# Designing a nanobody against ribosomal protein L7ae

The target is the 50S ribosomal protein L7ae from Oscillospiraceae, a member of a family of RNA-binding proteins. The binder is a 126-residue nanobody. All structures here were predicted, and every change in binding came from a computational assessment of those interfaces, not from experiment.

Target sequence: MKNSKRRWRKVNDRLLNFLGLCRRAGKMKIGCDTVIESVELKNAKLVLLANDISENTKKKVISAISGTTYEILDYSKDELSFALGKTCAVLSVEDEGFAKKLSELISNKGGTLND

Starting nanobody: EVQLLESGGGLVQAGDSLRLSCAASGRTSSIRGVGWFRQAPGKEREFVAAIHLKLGDTYYADSVKGRFTISRDNAKNTVYLQMNSLKPEDTAIYYCAALERVSLASFFNQNAYDYWGQGTQVTVSS

A model of the two together, with the target as the first chain:
């Protein structure tokens, strides 16, 4: 049985839905080492991190991707893993169009309430 | 658009402390990082300190490390630079600047910053 917080978030979560679209389009890589490789190959346009990523993994990733834009999401590893169907703490977006739209959704998700 | 306004500058004596504020307004949800830069007369603008607004990670120039502390109050959309043990060499116009997109490298690179304040003068007399 889903709790009401998870059900509410799923129903109104444009960002999670768009992440799903990005994965189905083949424009996403998942996993710490896989994401670092995505950056090294110059495919990654944006790197996204779960909000409960371990400090050690966070520092490793941010250092290794030095010049690549990153965002920390308001989702846990479990929430991302459930939405994407694969264990996920770190992912890369390999398309500029998807990356731009995701950045907009991240800003707008909190913007109305934070303004 | 994001607007940044520095305050808290002034004339102090060597060894004094001063706290600068950087108040952000407009689309503040769009920014991810804030940095402080300074420019002394006849010199190029140089990096001082930066902070990731969500994660709280901080970065400092070697010349200020241990003396300056950057902090944030996200509820007030304000970033602070606490400057302790001030030296005449710290005399400069101090600018805050904001990043919409962050990478590790972008914090140190003034050309990566999207928005800039007008600056506040800090003068440290001997």
């Amino acid at each position: 049985m889903k709790n009401s917080k998870r059900r509410w978030r799923k129903v109104n979560d444009r960002l999670l839905n768009f992440l799903g679209l990005c994965r189905r389009a083949g424009k996403m890589k998942i996993g710490c080492d896989t994401v670092i490789e995505s950056v090294e190959l110059k495919n990654a346009k944006l790197v996204l991190l779960a909000n409960d990523i371990s400090e050690n993994t966070k520092k490793k990733v941010i250092s290794a991707i030095s010049g690549t834009t990153y965002e920390i999401l308001d989702y846990s590893k479990d929430e991302l893993s459930f939405a994407l169907g694969k264990t996920c703490a770190v992912l890369s977006v390999e398309d500029e169009g998807f990356a731009k739209k995701l950045s907009e959704l991240i800003s707008n998700k909190g913007g109305t309430l934070n303004d | 658009e994001v607007q940044l306004l520095e305050s808290g500058g002034g004339l102090v004596q060597a060894g004094d402390s001063l706290r600068l504020s950087c108040a952000a307004s407009g689309r503040t949800s769009s920014i991810r990082g804030v940095g402080w830069f300074r420019q002394a007369p006849g010199k190029e603008r140089e990096f001082v300190a930066a902070i990731h607004l969500k994660l709280g990670d901080t970065y400092y120039a070697d010349s200020v490390k241990g003396r300056f502390t950057i902090s944030r109050d996200n509820a007030k959309n304000t970033v602070y630079l606490q400057m302790n043990s001030l030296k005449p060499e710290d005399t400069a116009i101090y600018y805050c600047a904001a990043l919409e997109r962050v990478s590790l490298a972008s914090f140190f690179n003034q050309n990566a910053y999207d928005y800039w304040g007008q600056g506040t003068q800090v003068t440290v007399s001997s």

The site on the target runs from a helix bearing K58 and I62, through the S66–T69 loop, to the Y70–I72 strand and D74. Beside it lie the helix bearing S107 and the C-terminal tail. Numbering is sequential along each chain, without an antibody scheme, and all mutations are in the nanobody.

## 1. G33→A

G33→A, in CDR1, scored above the starting design and became the running best. Neither residue made steady contact with the target, and elsewhere the binder's S103 lost a hydrogen bond to the backbone of target S66. The contacts do not explain the gain, though alanine may steady the loop by restricting its backbone.

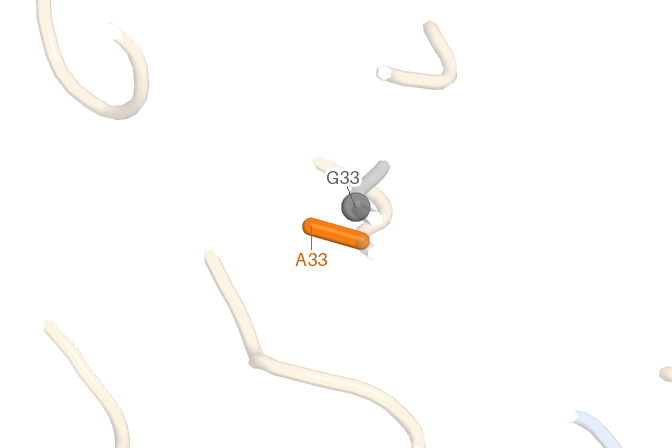
G33→A, with no target residue near enough to draw; close-ups show the old side chain in gray, the new in orange and target residues in blue. Dashes in these pictures mark polar contacts in a single prediction; the description keeps to bonds found in a majority of the models.

## 2. S103→G

The calculation strongly disfavored S103→G in CDR3. Serine had rested against target G67 and T68, and with glycine the nanobody could not be placed reliably. Removing the side chain may have loosened a close fit between the two loops.

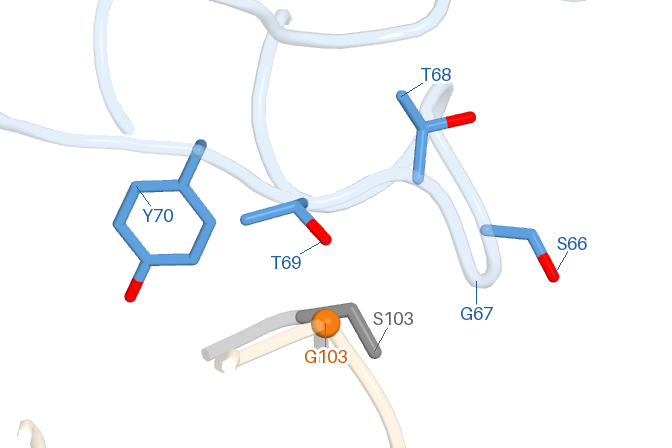
S103→G beside target residues S66 to Y70.

## 3. H52→F

With H52→F in CDR2, predicted affinity was much lower. Histidine had lain against target Y70, whereas the variant had no dependable binding geometry. Phenylalanine keeps an aromatic ring, so histidine's smaller size or polar nitrogens probably mattered.

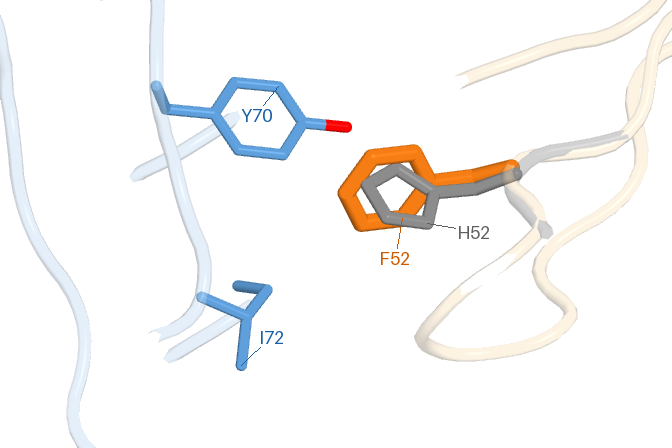
H52→F laid onto the earlier design's pose, with target Y70 and I72.

## 4. K54→V/D57→E/L104→N

K54→V/D57→E/L104→N was far inferior by the score, and its placement was uncertain. In CDR2, K54 had touched target I72, hydrogen-bonded to its backbone and formed a salt bridge with D74, while D57 had paired with target K58. In CDR3, L104 had contacted target I62 and S66.

Valine cannot supply lysine's charge, glutamate moves the acid outward, and asparagine is a poor partner for isoleucine. Any of these could have contributed.

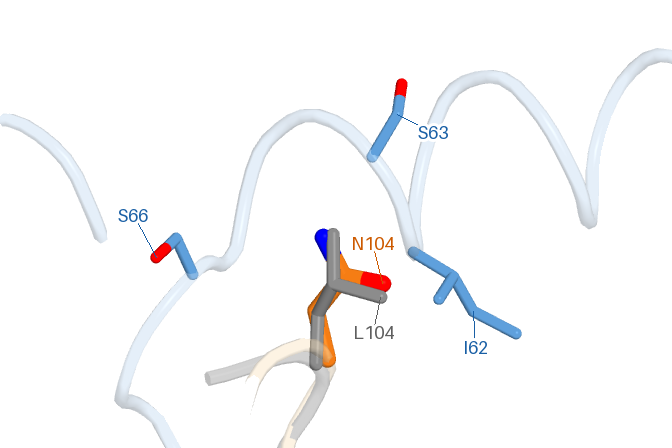
L104→N with target I62, S63 and S66.

## 5. R32→S

R32→S in CDR1 was predicted to be very harmful. Arginine had lain against target E71, formed a salt bridge with it and hydrogen-bonded to S107, linking the strand and the neighboring helix. Serine has neither that reach nor that charge, which plausibly explains why no trustworthy complex emerged.

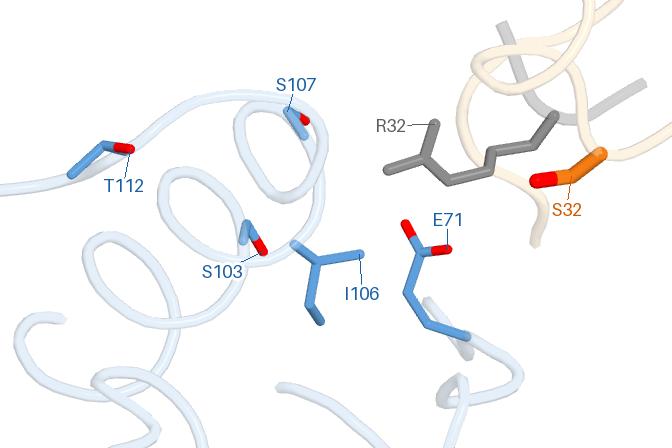
R32→S with target E71, S103, I106, S107 and T112.

## 6. S29→Y/L55→Q/D57→N

S29→Y/L55→Q/D57→N scored far below the running best, with no clear docking arrangement. S29 in CDR1 had only grazed target S107, G110 and G111. In CDR2, L55 had contacted target K58 and I72, and D57 had paired with K58. The variant added bulk, made a hydrophobic contact polar and removed a charge, and these effects cannot be separated.

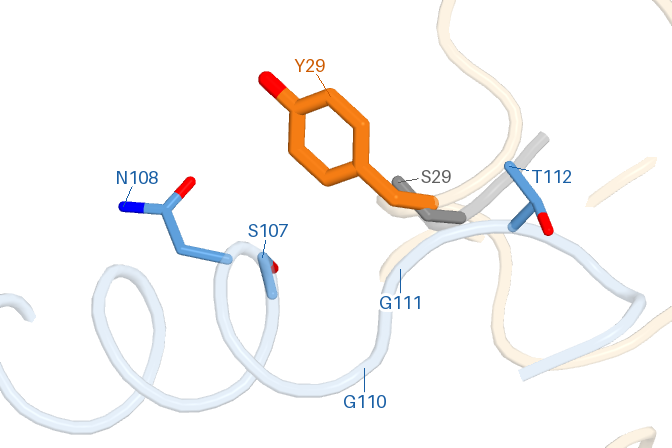
S29→Y with target S107, N108, G110, G111 and T112.

## 7. L53→S

Predicted affinity fell with L53→S in CDR2. Leucine had nestled against T112 and L113 in the target's tail, while serine made no lasting contact. A short polar side chain apparently could not replace that hydrophobic surface.

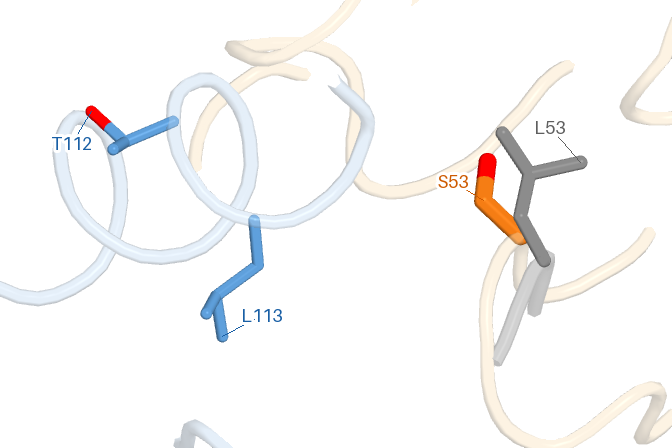
L53→S with target T112 and L113.

## 8. D57→G

D57→G was heavily disfavored, leaving the nanobody's position unresolved. Aspartate had formed a salt bridge with target K58 while also sitting near the like-charged E55. Glycine removed both the attraction and the repulsion. The result suggests that the salt bridge was worth more, although added loop flexibility may also have hurt.

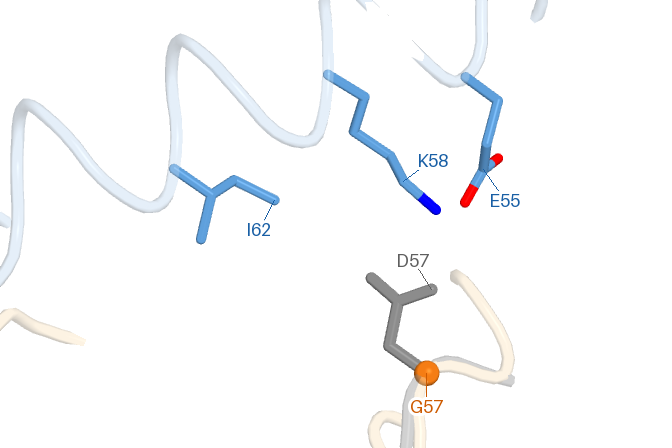
D57→G laid onto the earlier design's pose, with target E55, K58 and I62.

## 9. L53→A

L53→A was inferior by the score. Like serine, alanine lost leucine's contacts with target T112 and L113. Since both a polar and a nonpolar small residue fell short, this position probably needs enough length to reach the tail.

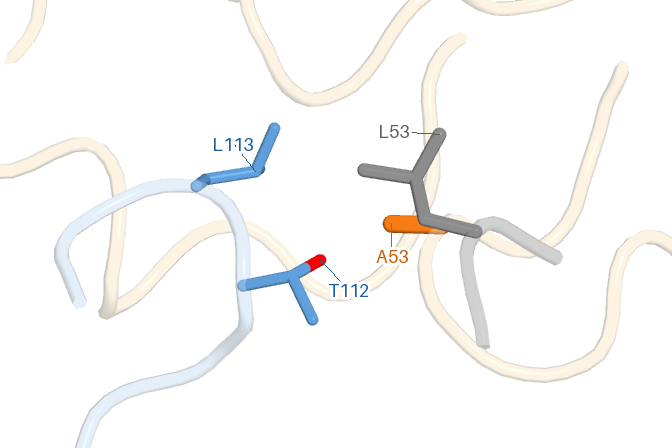
L53→A with target T112 and L113.

## 10. A105→P

A105→P in CDR3 was predicted to be harmless but no real help, and was not kept. Alanine's backbone had hydrogen-bonded to that of target S66. Proline, which lacks a backbone NH, instead leaned against S66 and G67. Elsewhere, the binder's S29 gained a hydrogen bond to the backbone of target S107, and its S103 lost contact with target T68. These changes may have roughly canceled.

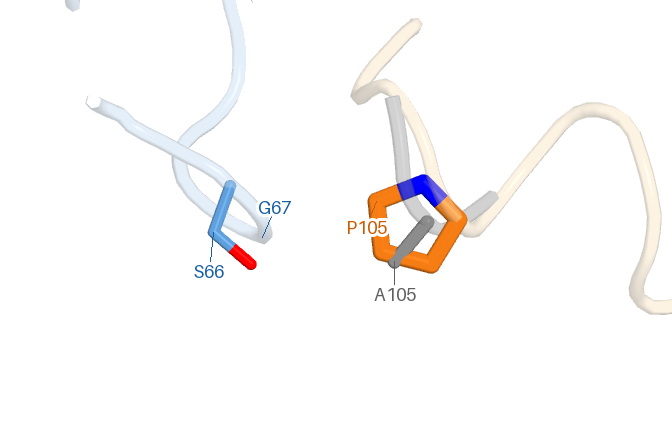
A105→P with target S66 and G67.

## 11. L55→K

For L55→K, predicted affinity dropped sharply. Leucine had sat against target K58 and I72, and the lysine variant could not be docked with confidence. A positive charge would probably be repelled by K58 and poorly accommodated beside the nonpolar I72.

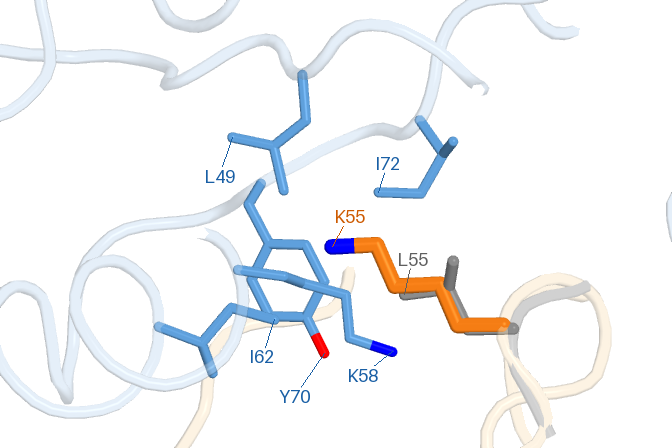
L55→K laid onto the earlier design's pose, with target L49, K58, I62, Y70 and I72.

## 12. L53→T/L55→F/S103→L

L53→T/L55→F/S103→L scored far below the running best and yielded no reliable complex. Threonine shortened the side chain that had reached target T112 and L113. Phenylalanine added bulk by target K58 and I72, as did leucine by G67 and T68. Lost contact and crowding are both plausible, but no one mutation can be blamed.

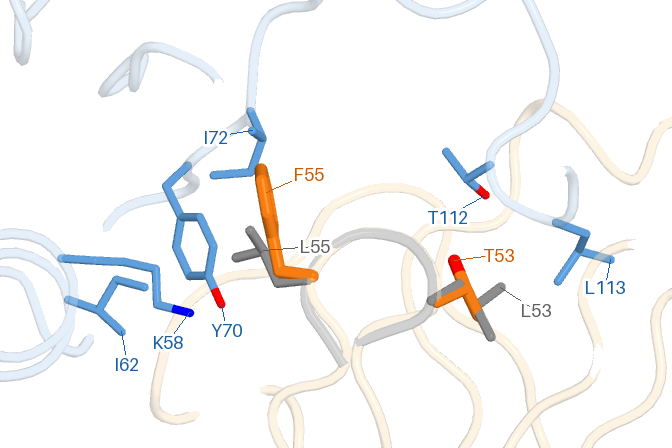
L55→F and L53→T laid onto the earlier design's pose, with target K58, I62, Y70, I72, T112 and L113.

## 13. S29→R

The calculation favored S29→R, which joined G33→A in the running best. Serine had only brushed the target, but arginine reached the C-terminal D115, lying against it and forming a salt bridge and a hydrogen bond from its own backbone. The binder's R32 also gained a hydrogen bond to the backbone of target S103. A long, positive side chain seems suited to the acidic end of the tail.

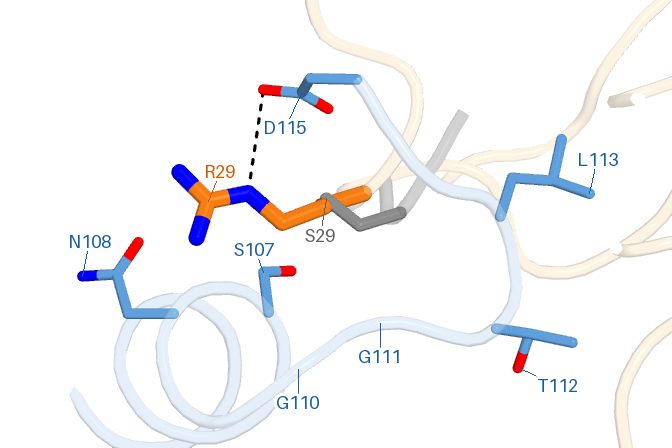
S29→R with target S107, N108, G110 to L113 and D115.

## 14. S103→T

S103→T was far inferior by the score. Threonine touched target G67 and T68 just as serine had, so the contacts do not account for the drop. With glycine also disfavored, this position may demand serine's particular size and backbone preferences.

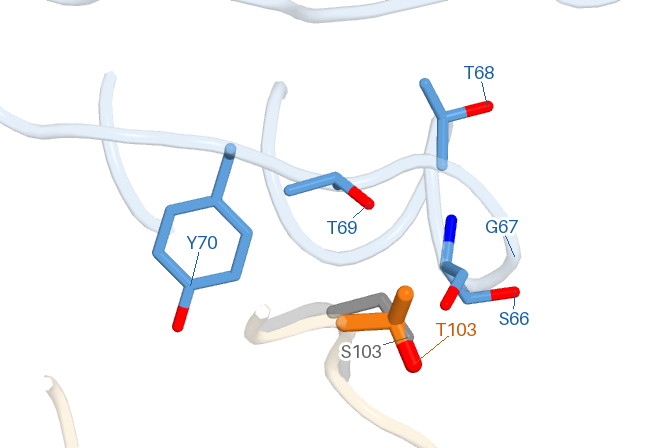
S103→T beside target residues S66 to Y70.

## 15. S30→R/L55→V/A105→E

S30→R/L55→V/A105→E raised predicted affinity, and all three mutations were carried forward. R30 in CDR1, like the serine before it, only skimmed target S107. V55 kept the hydrophobic contact with target I72 but no longer touched K58. E105 hydrogen-bonded to target S66 and rested against S66 and G67, replacing alanine's backbone-to-backbone bond. The gain belongs to the combination, since none was tested alone.

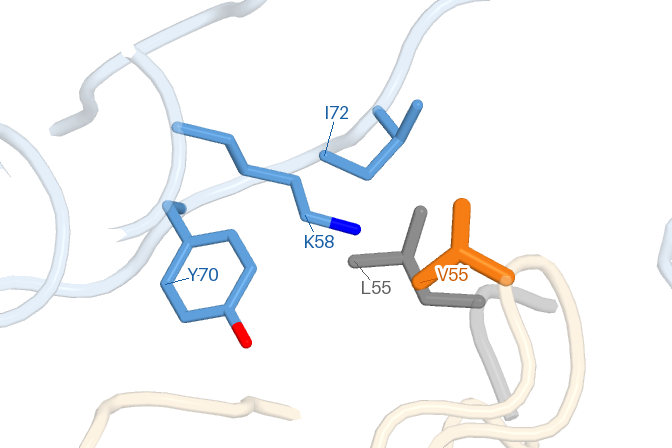
L55→V with target K58, Y70 and I72.

## 16. E105→S

E105→S scored about level with the running best, so glutamate stayed. Serine lost the hydrogen bond to target S66 and made only glancing contact with S66 and G67. Glutamate's interactions therefore appear dispensable, and were probably not the main source of the preceding gain.

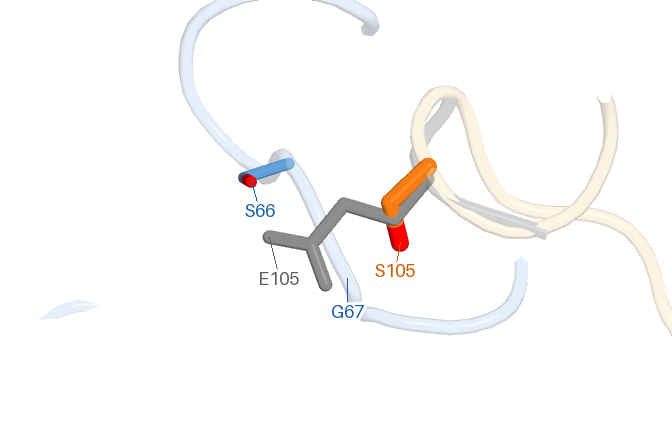
E105→S with target S66 and G67.

## 17. R30→F/I31→D/R32→G

R30→F/I31→D/R32→G in CDR1 was strongly disfavored. None of the new residues held a steady contact, so the light touch on target S107, I31's contact with target L113, and R32's bonds to target E71 and S107 all vanished.

The nanobody shifted. Its T28 and R29 lost hydrogen bonds to the backbones of target N114 and N108, and L53 left target T112, although E105 gained a backbone bond to target S66. Losing R32 was probably important, given R32→S, but the other mutations may have added to the damage.

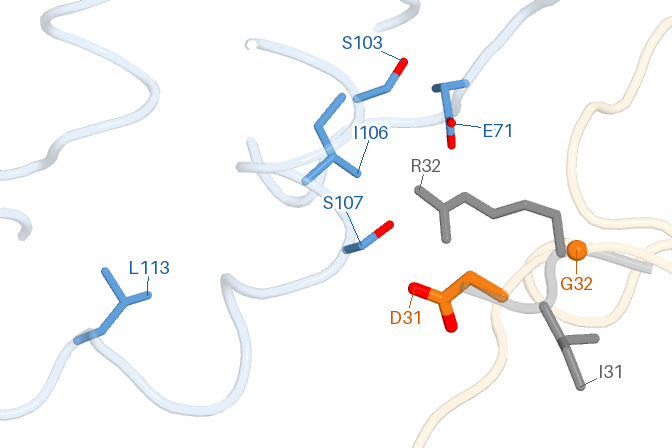
R32→G and I31→D with target E71, S103, I106, S107 and L113.

## What the target wants from a binder

The best design overall was variant 15, carrying S29→R/S30→R/G33→A/L55→V/A105→E. It scored far above the start, and its interface was predicted with confidence.

Final nanobody: EVQLLESGGGLVQAGDSLRLSCAASGRTRRIRAVGWFRQAPGKEREFVAAIHLKVGDTYYADSVKGRFTISRDNAKNTVYLQMNSLKPEDTAIYYCAALERVSLESFFNQNAYDYWGQGTQVTVSS

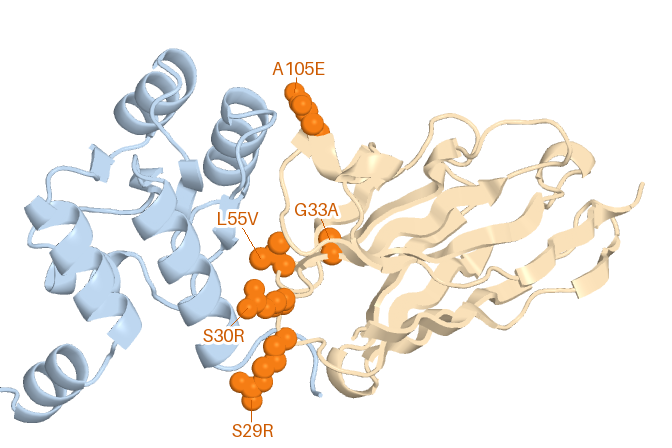
The final complex, with the target in pale blue, the binder in pale orange and side chains that differ from the start as orange spheres.

The predictions favor complementary charges around the target's strand: the binder's R32 against E71, D57 against K58 and, on less direct evidence, K54 against D74. They favor histidine at binder position 52 beside target Y70, and a modest aliphatic residue at 55 against target I72.

At the target's tail, the predictions favor hydrophobic reach, with the binder's L53 meeting T112 and L113, and I31 also touching L113. Arginine is preferred to serine at 29, although in the final model it bonded to the backbone of target N108 rather than pairing with D115, so its partner is uncertain. Alanine is preferred to glycine at 33, away from direct contact.

In CDR3, V102 and L104 made backbone hydrogen bonds to target Y70 and S66, and the predictions favor keeping serine between them at 103. Position 105 is tolerant. The changes to avoid are stripping the charge from 32 or 57, shrinking 53, putting lysine at 55, and assuming that a similar residue will serve at 52 or 103.